The target is ArsC/Spx/MgsR family protein from Lactococcus petauri, and the binder is an antibody Fv with a heavy chain (HC) and a light chain (LC), each numbered sequentially from its first residue.

Target sequence: MIKVYIRIGCTSCYNTIDWFEKYKIKIKIIDINDITKRDLITALSYTTNGTRDLVKQRNRVTNKSRNKLKLLNEMNFNEGLCYLKSNTDILRSPIVLDKEKIVVGYNRDELRMFLSPEYKKCIIH

Starting binder, the first working design: VH: EVQLVESGGGLVQPGGSLRLSCAASGFTVSDYRIHWVRQAPGKGLEWVASIATSLGTISYADSVKGRFTISADTSKNTAYLQMNSLRAEDTAVYYCARQPLPYYSDKPIDYWGQGTLVTVSS VL: DIQMTQSPSSLSASVGDRVTITCRASQSIYYYLAWYQQKPGKAPKLLIYSADTLQSGVPSRFSGSRSGTDFTLTISSLQPEDFATYYCQQYFLTINTFGQGTKVEIK

Predicted structure:
Amino acid sequence: MIKVYIRIGCTSCYNTIDWFEKYKIKIKIIDINDITKRDLITALSYTTNGTRDLVKQRNRVTNKSRNKLKLLNEMNFNEGLCYLKSNTDILRSPIVLDKEKIVVGYNRDELRMFLSPEYKKCIIH
Amino acid sequence: EVQLVESGGGLVQPGGSLRLSCAASGFTVSDYRIHWVRQAPGKGLEWVASIATSLGTISYADSVKGRFTISADTSKNTAYLQMNSLRAEDTAVYYCARQPLPYYSDKPIDYWGQGTLVTVSS
Amino acid sequence: DIQMTQSPSSLSASVGDRVTITCRASQSIYYYLAWYQQKPGKAPKLLIYSADTLQSGVPSRFSGSRSGTDFTLTISSLQPEDFATYYCQQYFLTINTFGQGTKVEIK
């Protein structure tokens, strides 16, 4: 099951959903604030750079969010996981997640991984 | 058998407070999103608030933000609505309702209680 | 916030008639639209969810459809027990909105 974590008012989120609808790919749309610790762990396991790949850039956020990002950098894995679950406002959106792969943000090139069994074979494992 | 039983309604003066309870049976409150939905006499349905304790999310309608607080006690399998600073326009039947969590279903509210009447009047 | 504009506010129809009720969302809610039936003095009952999926135990004369942000509940052949008020509900994400309701009366 492909999960698409979104927030209201997010243009990239709507573009991503519309892309899946265009290609008639079934997805489950979930409020990003409802993201579970289990899915955060799964998402992190697919990233190259850990939490850095899942959170907003420091130079593009409010001072409150910038402080949250600074604190996150000083935490161990378990502390950081709990912190993200309690501070979902710092997560990037959309987050597209299935059993095998992740796409963060609206990225048509990466989304094509959901079209071809050959791309799925390269990513499965 | 799934049941939702609301209680705590009654007559209250403007500016007063009430706490509504929603006792659940036949399911575990923490496995669902619990909603409060109200209906003023002769009027339509108005969503008020929701809580998903397992997901840690709470949401409110703009009309009640800052005045109402939704909560749950999972050990008692009960949800609550604390209503403060009540106004005449808060007069309604208040329904407790449940919704499957998004990971398991695309369903909205699938079961409703019978409601409890709140009357805000001098 | 997402507004739901439901129409008509009331209608009169005869047993056997095809009845159509519409809701329009002020923005995209995708397929996250439900239809409820409410009889006087009773809690609402779920009829349709995900825009077009029939709830278990609901008669097949009820159906739903979606075209963009426009949603339709259809009763193909109105029965005496279908006198009620019908509400649409958007449930896109965690904020919910009901339509104003449509009262269906028999003539």

All structures and binding outcomes described here are computer estimates drawn from predicted interfaces; none has been measured.

The first variant combines HC L55F in CDR-H2 with LC T94P in CDR-L3. In the working design, HC L55 rests against target D34 and its backbone hydrogen-bonds to target K85, while LC T94 contacts target D31 and hydrogen-bonds to it. With both replacements, the binder is predicted to bind the target worse, so neither is kept. The modelled pose shifts: HC F55 now lies against N33, LC P94 against I8, and HC R33 and HC T57 lose their polar links to D34. A likely contributor is that proline has no polar side chain with which to replace threonine's bond to D31.

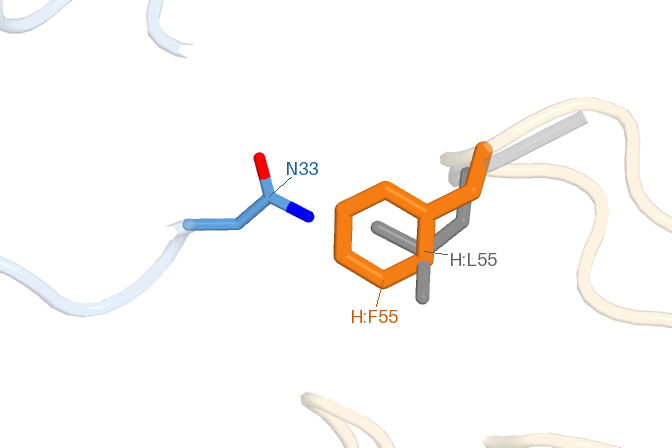
Close-up of HC L55F, with the old side chain in gray, the new one in orange and target residue N33 in blue; the old binder is laid onto the new pose. Each close-up shows one of several predicted models, with close polar atoms joined by dashes; the description keeps to bonds found in a majority of the models.

The next variant joins LC Y32L in CDR-L1 to LC T94N in CDR-L3. LC Y32 packs against target I29 and hydrogen-bonds to that residue's backbone; LC T94 again contacts and hydrogen-bonds to D31. Regarding the target, the Y32L + T94N variant is computed to be a better binder than the working design, and it becomes the new one. LC L32 keeps only the packing on I29, whereas LC N94 stays against D31 and hydrogen-bonds to D34. The neighboring LC Y31 also gains contact with I29. Asparagine's polar amide probably suits this acidic patch, though the pair does not show which replacement matters more.

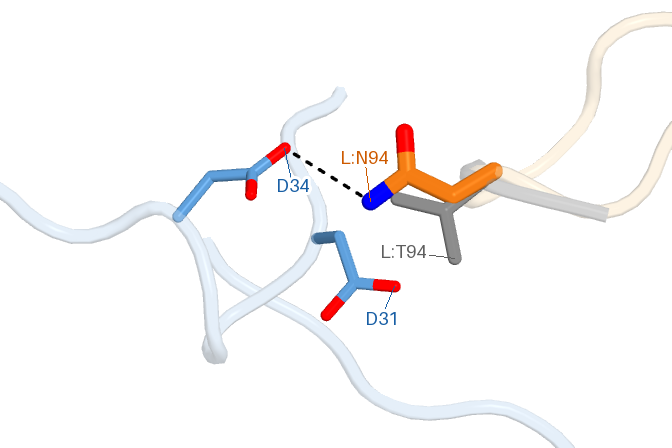
Close-up of LC T94N, with target residues D31 and D34.

HC Y103R in CDR-H3 is then paired with LC L93Y in CDR-L3. HC Y103 lies against target K3, and LC L93 nestles among I6, R7, I8 and D31. Variant Y103R + L93Y, scored against the target, shows a large predicted loss in affinity, and the working design stands. Neither new side chain can be placed with confidence, so there are no new contacts to interpret. One possible reason is that tyrosine is too large for the space leucine occupies.

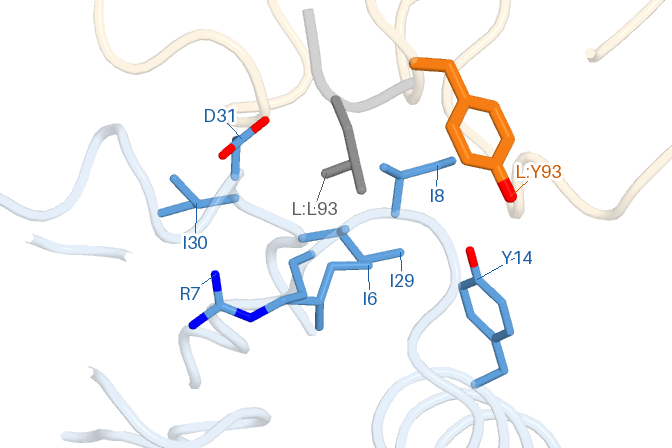
Close-up of LC L93Y laid onto the earlier design's pose, with target residues I6, R7, I8, Y14, I29, I30 and D31.

Position LC 93 is varied again, as L93W, together with HC P102L in CDR-H3. HC P102 packs against target I30 and D34 and makes a backbone hydrogen bond to K28; LC L93 has the same neighbors as before. Once P102L + L93W is introduced, the binder is expected to become a much weaker one, and it is set aside. The pose moves to other parts of the target: HC L102 sits by T51 and F77, LC W93 by N78, and the light-chain contacts with I29 disappear. The bulk of tryptophan may be poorly accommodated where leucine sat, but HC P102L could also contribute.

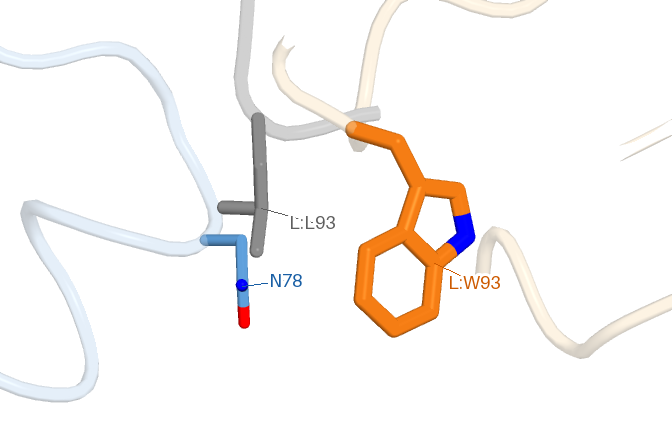
Close-up of LC L93W with target residue N78, the old binder laid onto the new pose.

The following variant carries LC L32W in CDR-L1 and LC N94R in CDR-L3. LC L32 packs on target I29, and LC N94 contacts D31 while hydrogen-bonding to D34. L32W + N94R in the binder is likely, by prediction, to give a far poorer binder than the working design, which remains in place. Yet LC R94 forms a salt bridge with D31 and also touches D34, and LC W32 still reaches I29. What goes missing is nearby: LC Y31 no longer bonds to the I29 backbone, and LC Y30 leaves I29. These losses seem too modest to explain so large a drop, and the new salt bridge would suggest the opposite.

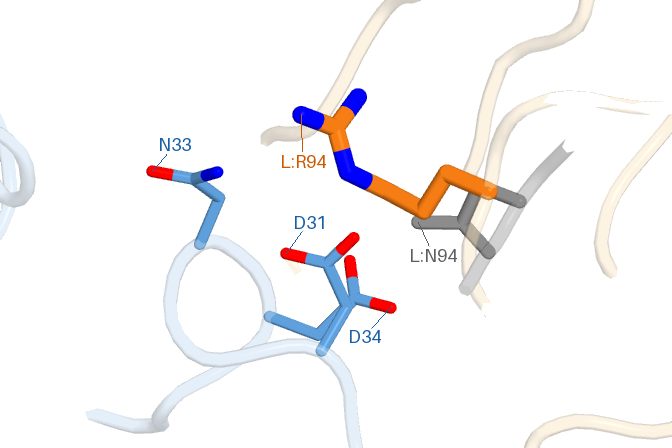
Close-up of LC N94R, with target residues D31, N33 and D34.

Two CDR-H3 prolines change next, in HC P102R + HC P108G. HC P102 bonds through its backbone to target K28 and packs on I30 and D34; HC P108 has no steady contact with the target. With P102R + P108G, predicted binding improves over the working design, and both replacements are carried forward. HC R102 keeps the backbone bond to K28, packs on K28 and I30, and adds a side-chain hydrogen bond to the backbone of I29. Arginine's long, polar side chain plausibly helps by reaching that backbone, although the effect of P108G is not separated out.

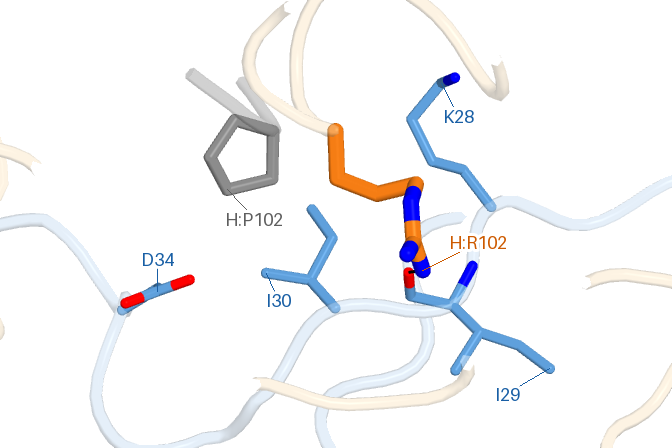
Close-up of HC P102R, with target residues K28, I29, I30 and D34.

HC T57I in CDR-H2 is combined with HC D106G in CDR-H3. HC T57 packs on target N33 and D34 and hydrogen-bonds to D34, while HC D106 forms a salt bridge with K28. T57I + D106G is predicted to make the binder bind the target much worse, so the working design is unchanged. HC I57 touches only N33, HC G106 makes just a glancing contact with K28, and HC R102 loses both of its hydrogen bonds. The likely reason is lost polarity and charge, since neither isoleucine nor glycine has a side chain that can pair with a charged residue.

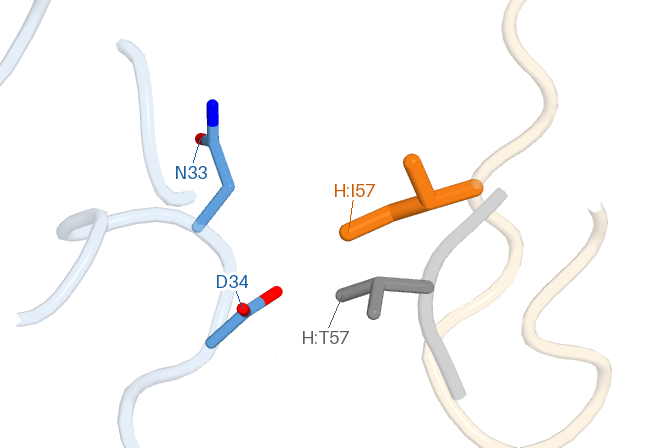
Close-up of HC T57I, with target residues N33 and D34.

Another variant returns HC 102 to proline, as R102P, and adds HC Y103E beside it in CDR-H3. HC R102 holds its contacts with target K28, I29 and I30, and HC Y103 lies against K3. Regarding the target, the R102P + Y103E variant is computed to be about as good a binder as the working design, and it is not adopted. HC P102 regains D34 and keeps its backbone bond to K28; HC E103 makes a backbone bond to K28, while the HC D106 salt bridge with K28 is lost. Gains and losses may simply offset each other, which leaves the separate worth of R102 uncertain.

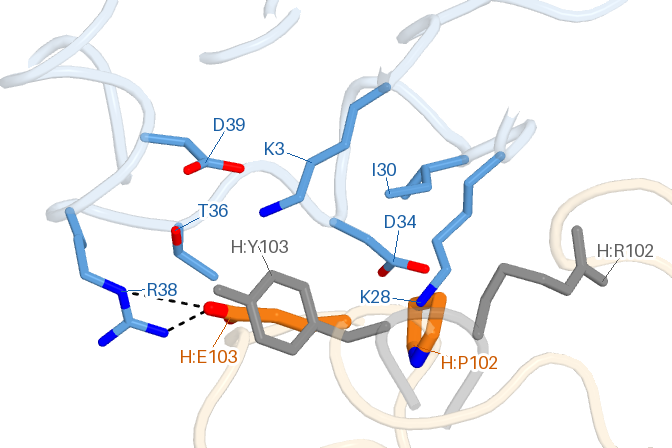
Close-up of HC R102P and HC Y103E, with target residues K3, K28, I30, D34, T36, R38 and D39.

LC Y31N in CDR-L1 now accompanies LC N94F in CDR-L3. LC Y31 only grazes target E21. LC N94 does more, contacting D31, bonding to it through its backbone and hydrogen-bonding to D34. Variant Y31N + N94F, scored against the target, shows a large predicted loss in affinity and is dropped. LC N31 has no lasting contact, and LC F94 retains only packing on D31. Phenylalanine cannot make asparagine's side-chain hydrogen bond to D34, which probably accounts for part of the drop.

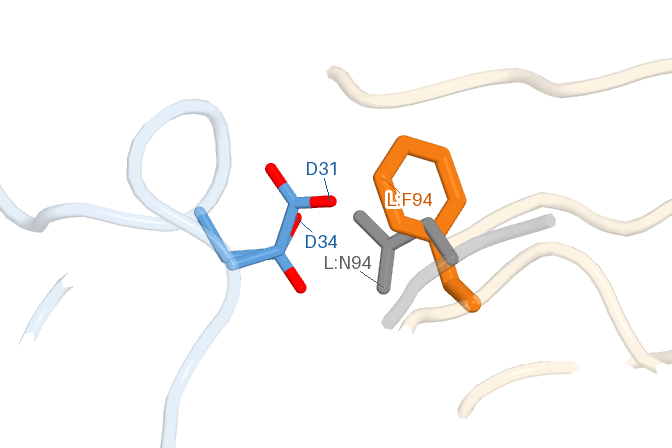
Close-up of LC N94F, with target residues D31 and D34.

LC 94 is varied once more, as N94S, alongside HC L55K in CDR-H2. HC L55 packs on target D34 and bonds through its backbone to K85, and LC N94 has the D31 and D34 contacts just described. Once L55K + N94S is introduced, the binder is expected to be much weaker, so the working design stays. HC K55 still lies against D34 but loses the bond to K85, and LC S94 has only a slight contact with D31. Serine is polar but shorter than asparagine, which may be why the D34 bond is lost; the share due to L55K is unknown.

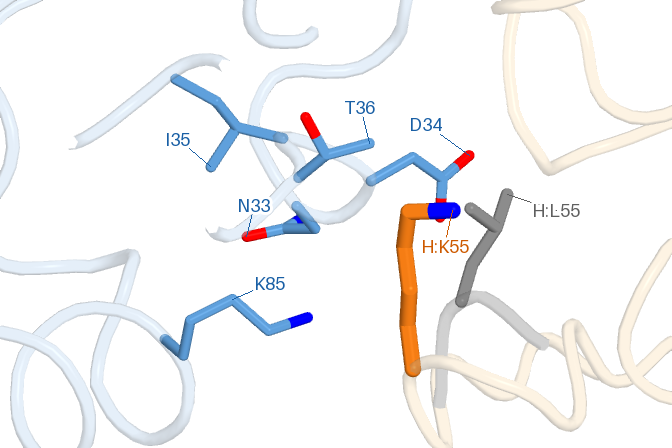
Close-up of HC L55K, with target residues N33, D34, I35, T36 and K85.

The next variant restores tyrosine at LC 32, as L32Y, and adds LC F92I in CDR-L3. LC L32 is in marginal contact with target I29, while LC F92 packs on I6, Y14, I17 and I29. L32Y + F92I in the binder is likely to give a better binder than the working design, by prediction, and becomes the new one. LC Y32 packs on I29 and hydrogen-bonds to its backbone, and LC Y30 gains a bond to the backbone of I27. LC I92 keeps only I29. The polar hydroxyl regained at LC 32 is a plausible source of the gain, though F92I arrives with it.

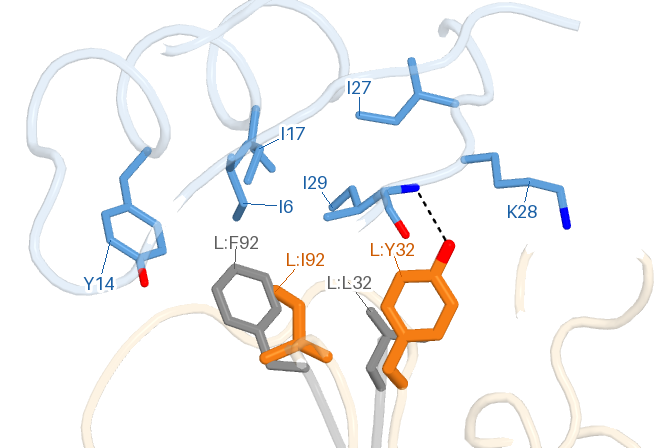
Close-up of LC L32Y and LC F92I, with target residues I6, Y14, I17, I27, K28 and I29.

HC Y103R is tried again, this time with LC Y30L in CDR-L1. HC Y103 is now well engaged: it packs on target I30, D34 and T36, and hydrogen-bonds to Y5 and to the backbones of D34 and T36. LC Y30 packs on I17, E21, I27 and I29 and bonds to the I27 backbone. With Y103R + Y30L, predicted binding deteriorates from the working design, and neither is kept. HC R103 has just a salt bridge with D39, and LC L30 keeps its packing but not its hydrogen bond. A single charged contact probably does not repay all that tyrosine provided.

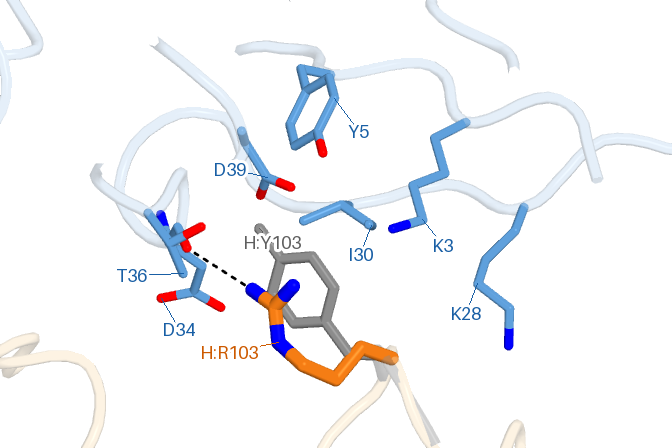
Close-up of HC Y103R, with target residues K3, Y5, K28, I30, D34, T36 and D39.

Two arginines enter CDR-L3 in LC L93R + LC I95R. LC L93 packs on target I6, R7, I8 and D31; LC I95 has no steady contact. The pair is predicted to make the binder bind the target much worse, and the working design holds. Neither arginine is placed reliably. A positive charge set among isoleucines and near the target's own R7 is a likely problem, even with D31 close by.

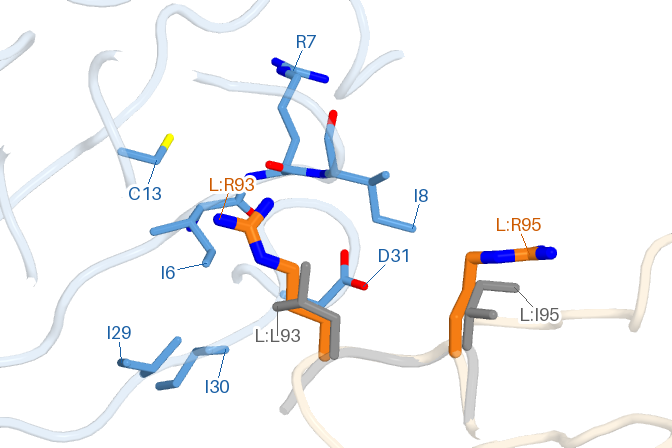
Close-up of LC L93R and LC I95R laid onto the earlier design's pose, with target residues I6, R7, I8, C13, I29, I30 and D31.

HC T57D in CDR-H2 comes with HC S105F in CDR-H3. HC T57 packs on target N33 and D34 and hydrogen-bonds to D34, whereas HC S105 makes only slight contact with K28. Regarding the target, the T57D + S105F variant is computed to be a far worse binder than the working design, and it is discarded. Neither new side chain has a dependable position. Aspartate would put a negative charge beside the target's own D34, so repulsion is a reasonable inference.

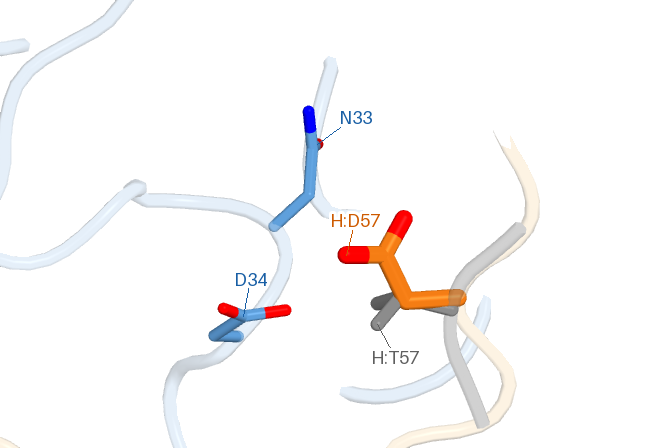
Close-up of HC T57D laid onto the earlier design's pose, with target residues N33 and D34.

LC Y30F + LC Y32I changes two CDR-L1 tyrosines together. LC Y30 packs on target I17, E21, I27 and I29 and bonds to the I27 backbone; LC Y32 packs on I29 and bonds to its backbone. Variant Y30F + Y32I, scored against the target, shows a large predicted loss in affinity, so the working design is retained. The pose shifts, with LC F30 touching only I17 and I29 and LC I32 only I29. Both replacements remove a hydroxyl, and the loss of both hydrogen bonds is a probable cause.

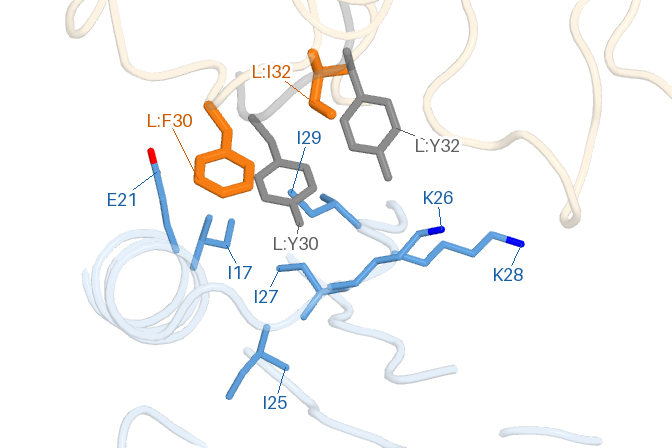
Close-up of LC Y30F and LC Y32I, with target residues I17, E21, I25, K26, I27, K28 and I29.

The best design overall is therefore the one reached with LC L32Y + F92I. It differs from the starting binder by HC P102R, HC P108G, LC F92I and LC T94N, and is predicted to bind far better.

Final binder: VH: EVQLVESGGGLVQPGGSLRLSCAASGFTVSDYRIHWVRQAPGKGLEWVASIATSLGTISYADSVKGRFTISADTSKNTAYLQMNSLRAEDTAVYYCARQPLRYYSDKGIDYWGQGTLVTVSS VL: DIQMTQSPSSLSASVGDRVTITCRASQSIYYYLAWYQQKPGKAPKLLIYSADTLQSGVPSRFSGSRSGTDFTLTISSLQPEDFATYYCQQYILNINTFGQGTKVEIK

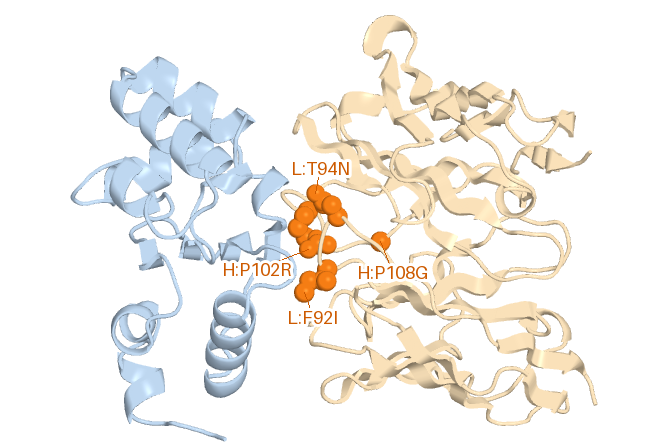
The whole final complex, with the target in pale blue, the binder in pale orange and the side chains that differ from the start as orange spheres.

For this target, the predictions favor a binder that combines polar contacts with a compact greasy one. Around target D31 and D34, they favor threonine at HC 57 and asparagine at LC 94; isoleucine or aspartate at the first, and arginine, phenylalanine or serine at the second, all appear in much weaker variants. HC R33, never varied, pairs with D34. Leucine looks preferable at HC 55, since phenylalanine and lysine both accompany losses.

At LC 93, leucine suits the pocket lined by I6 and I8, and tyrosine, tryptophan and arginine are best avoided. Along the strand from I27 to I29, tyrosine is favored at LC 30 for its packing and hydrogen bonding. It also serves well at LC 32, though leucine there is part of one improved variant. HC D106 offers a negative charge to K28, and LC R66, also never varied, a positive one to E21.

Some preferences are looser. HC 102 accepts arginine or proline, and HC 103 favors tyrosine over arginine but may tolerate glutamate. Because every variant changes two residues at once, these lessons describe what travels with better or worse predictions, not the proven effect of any single replacement.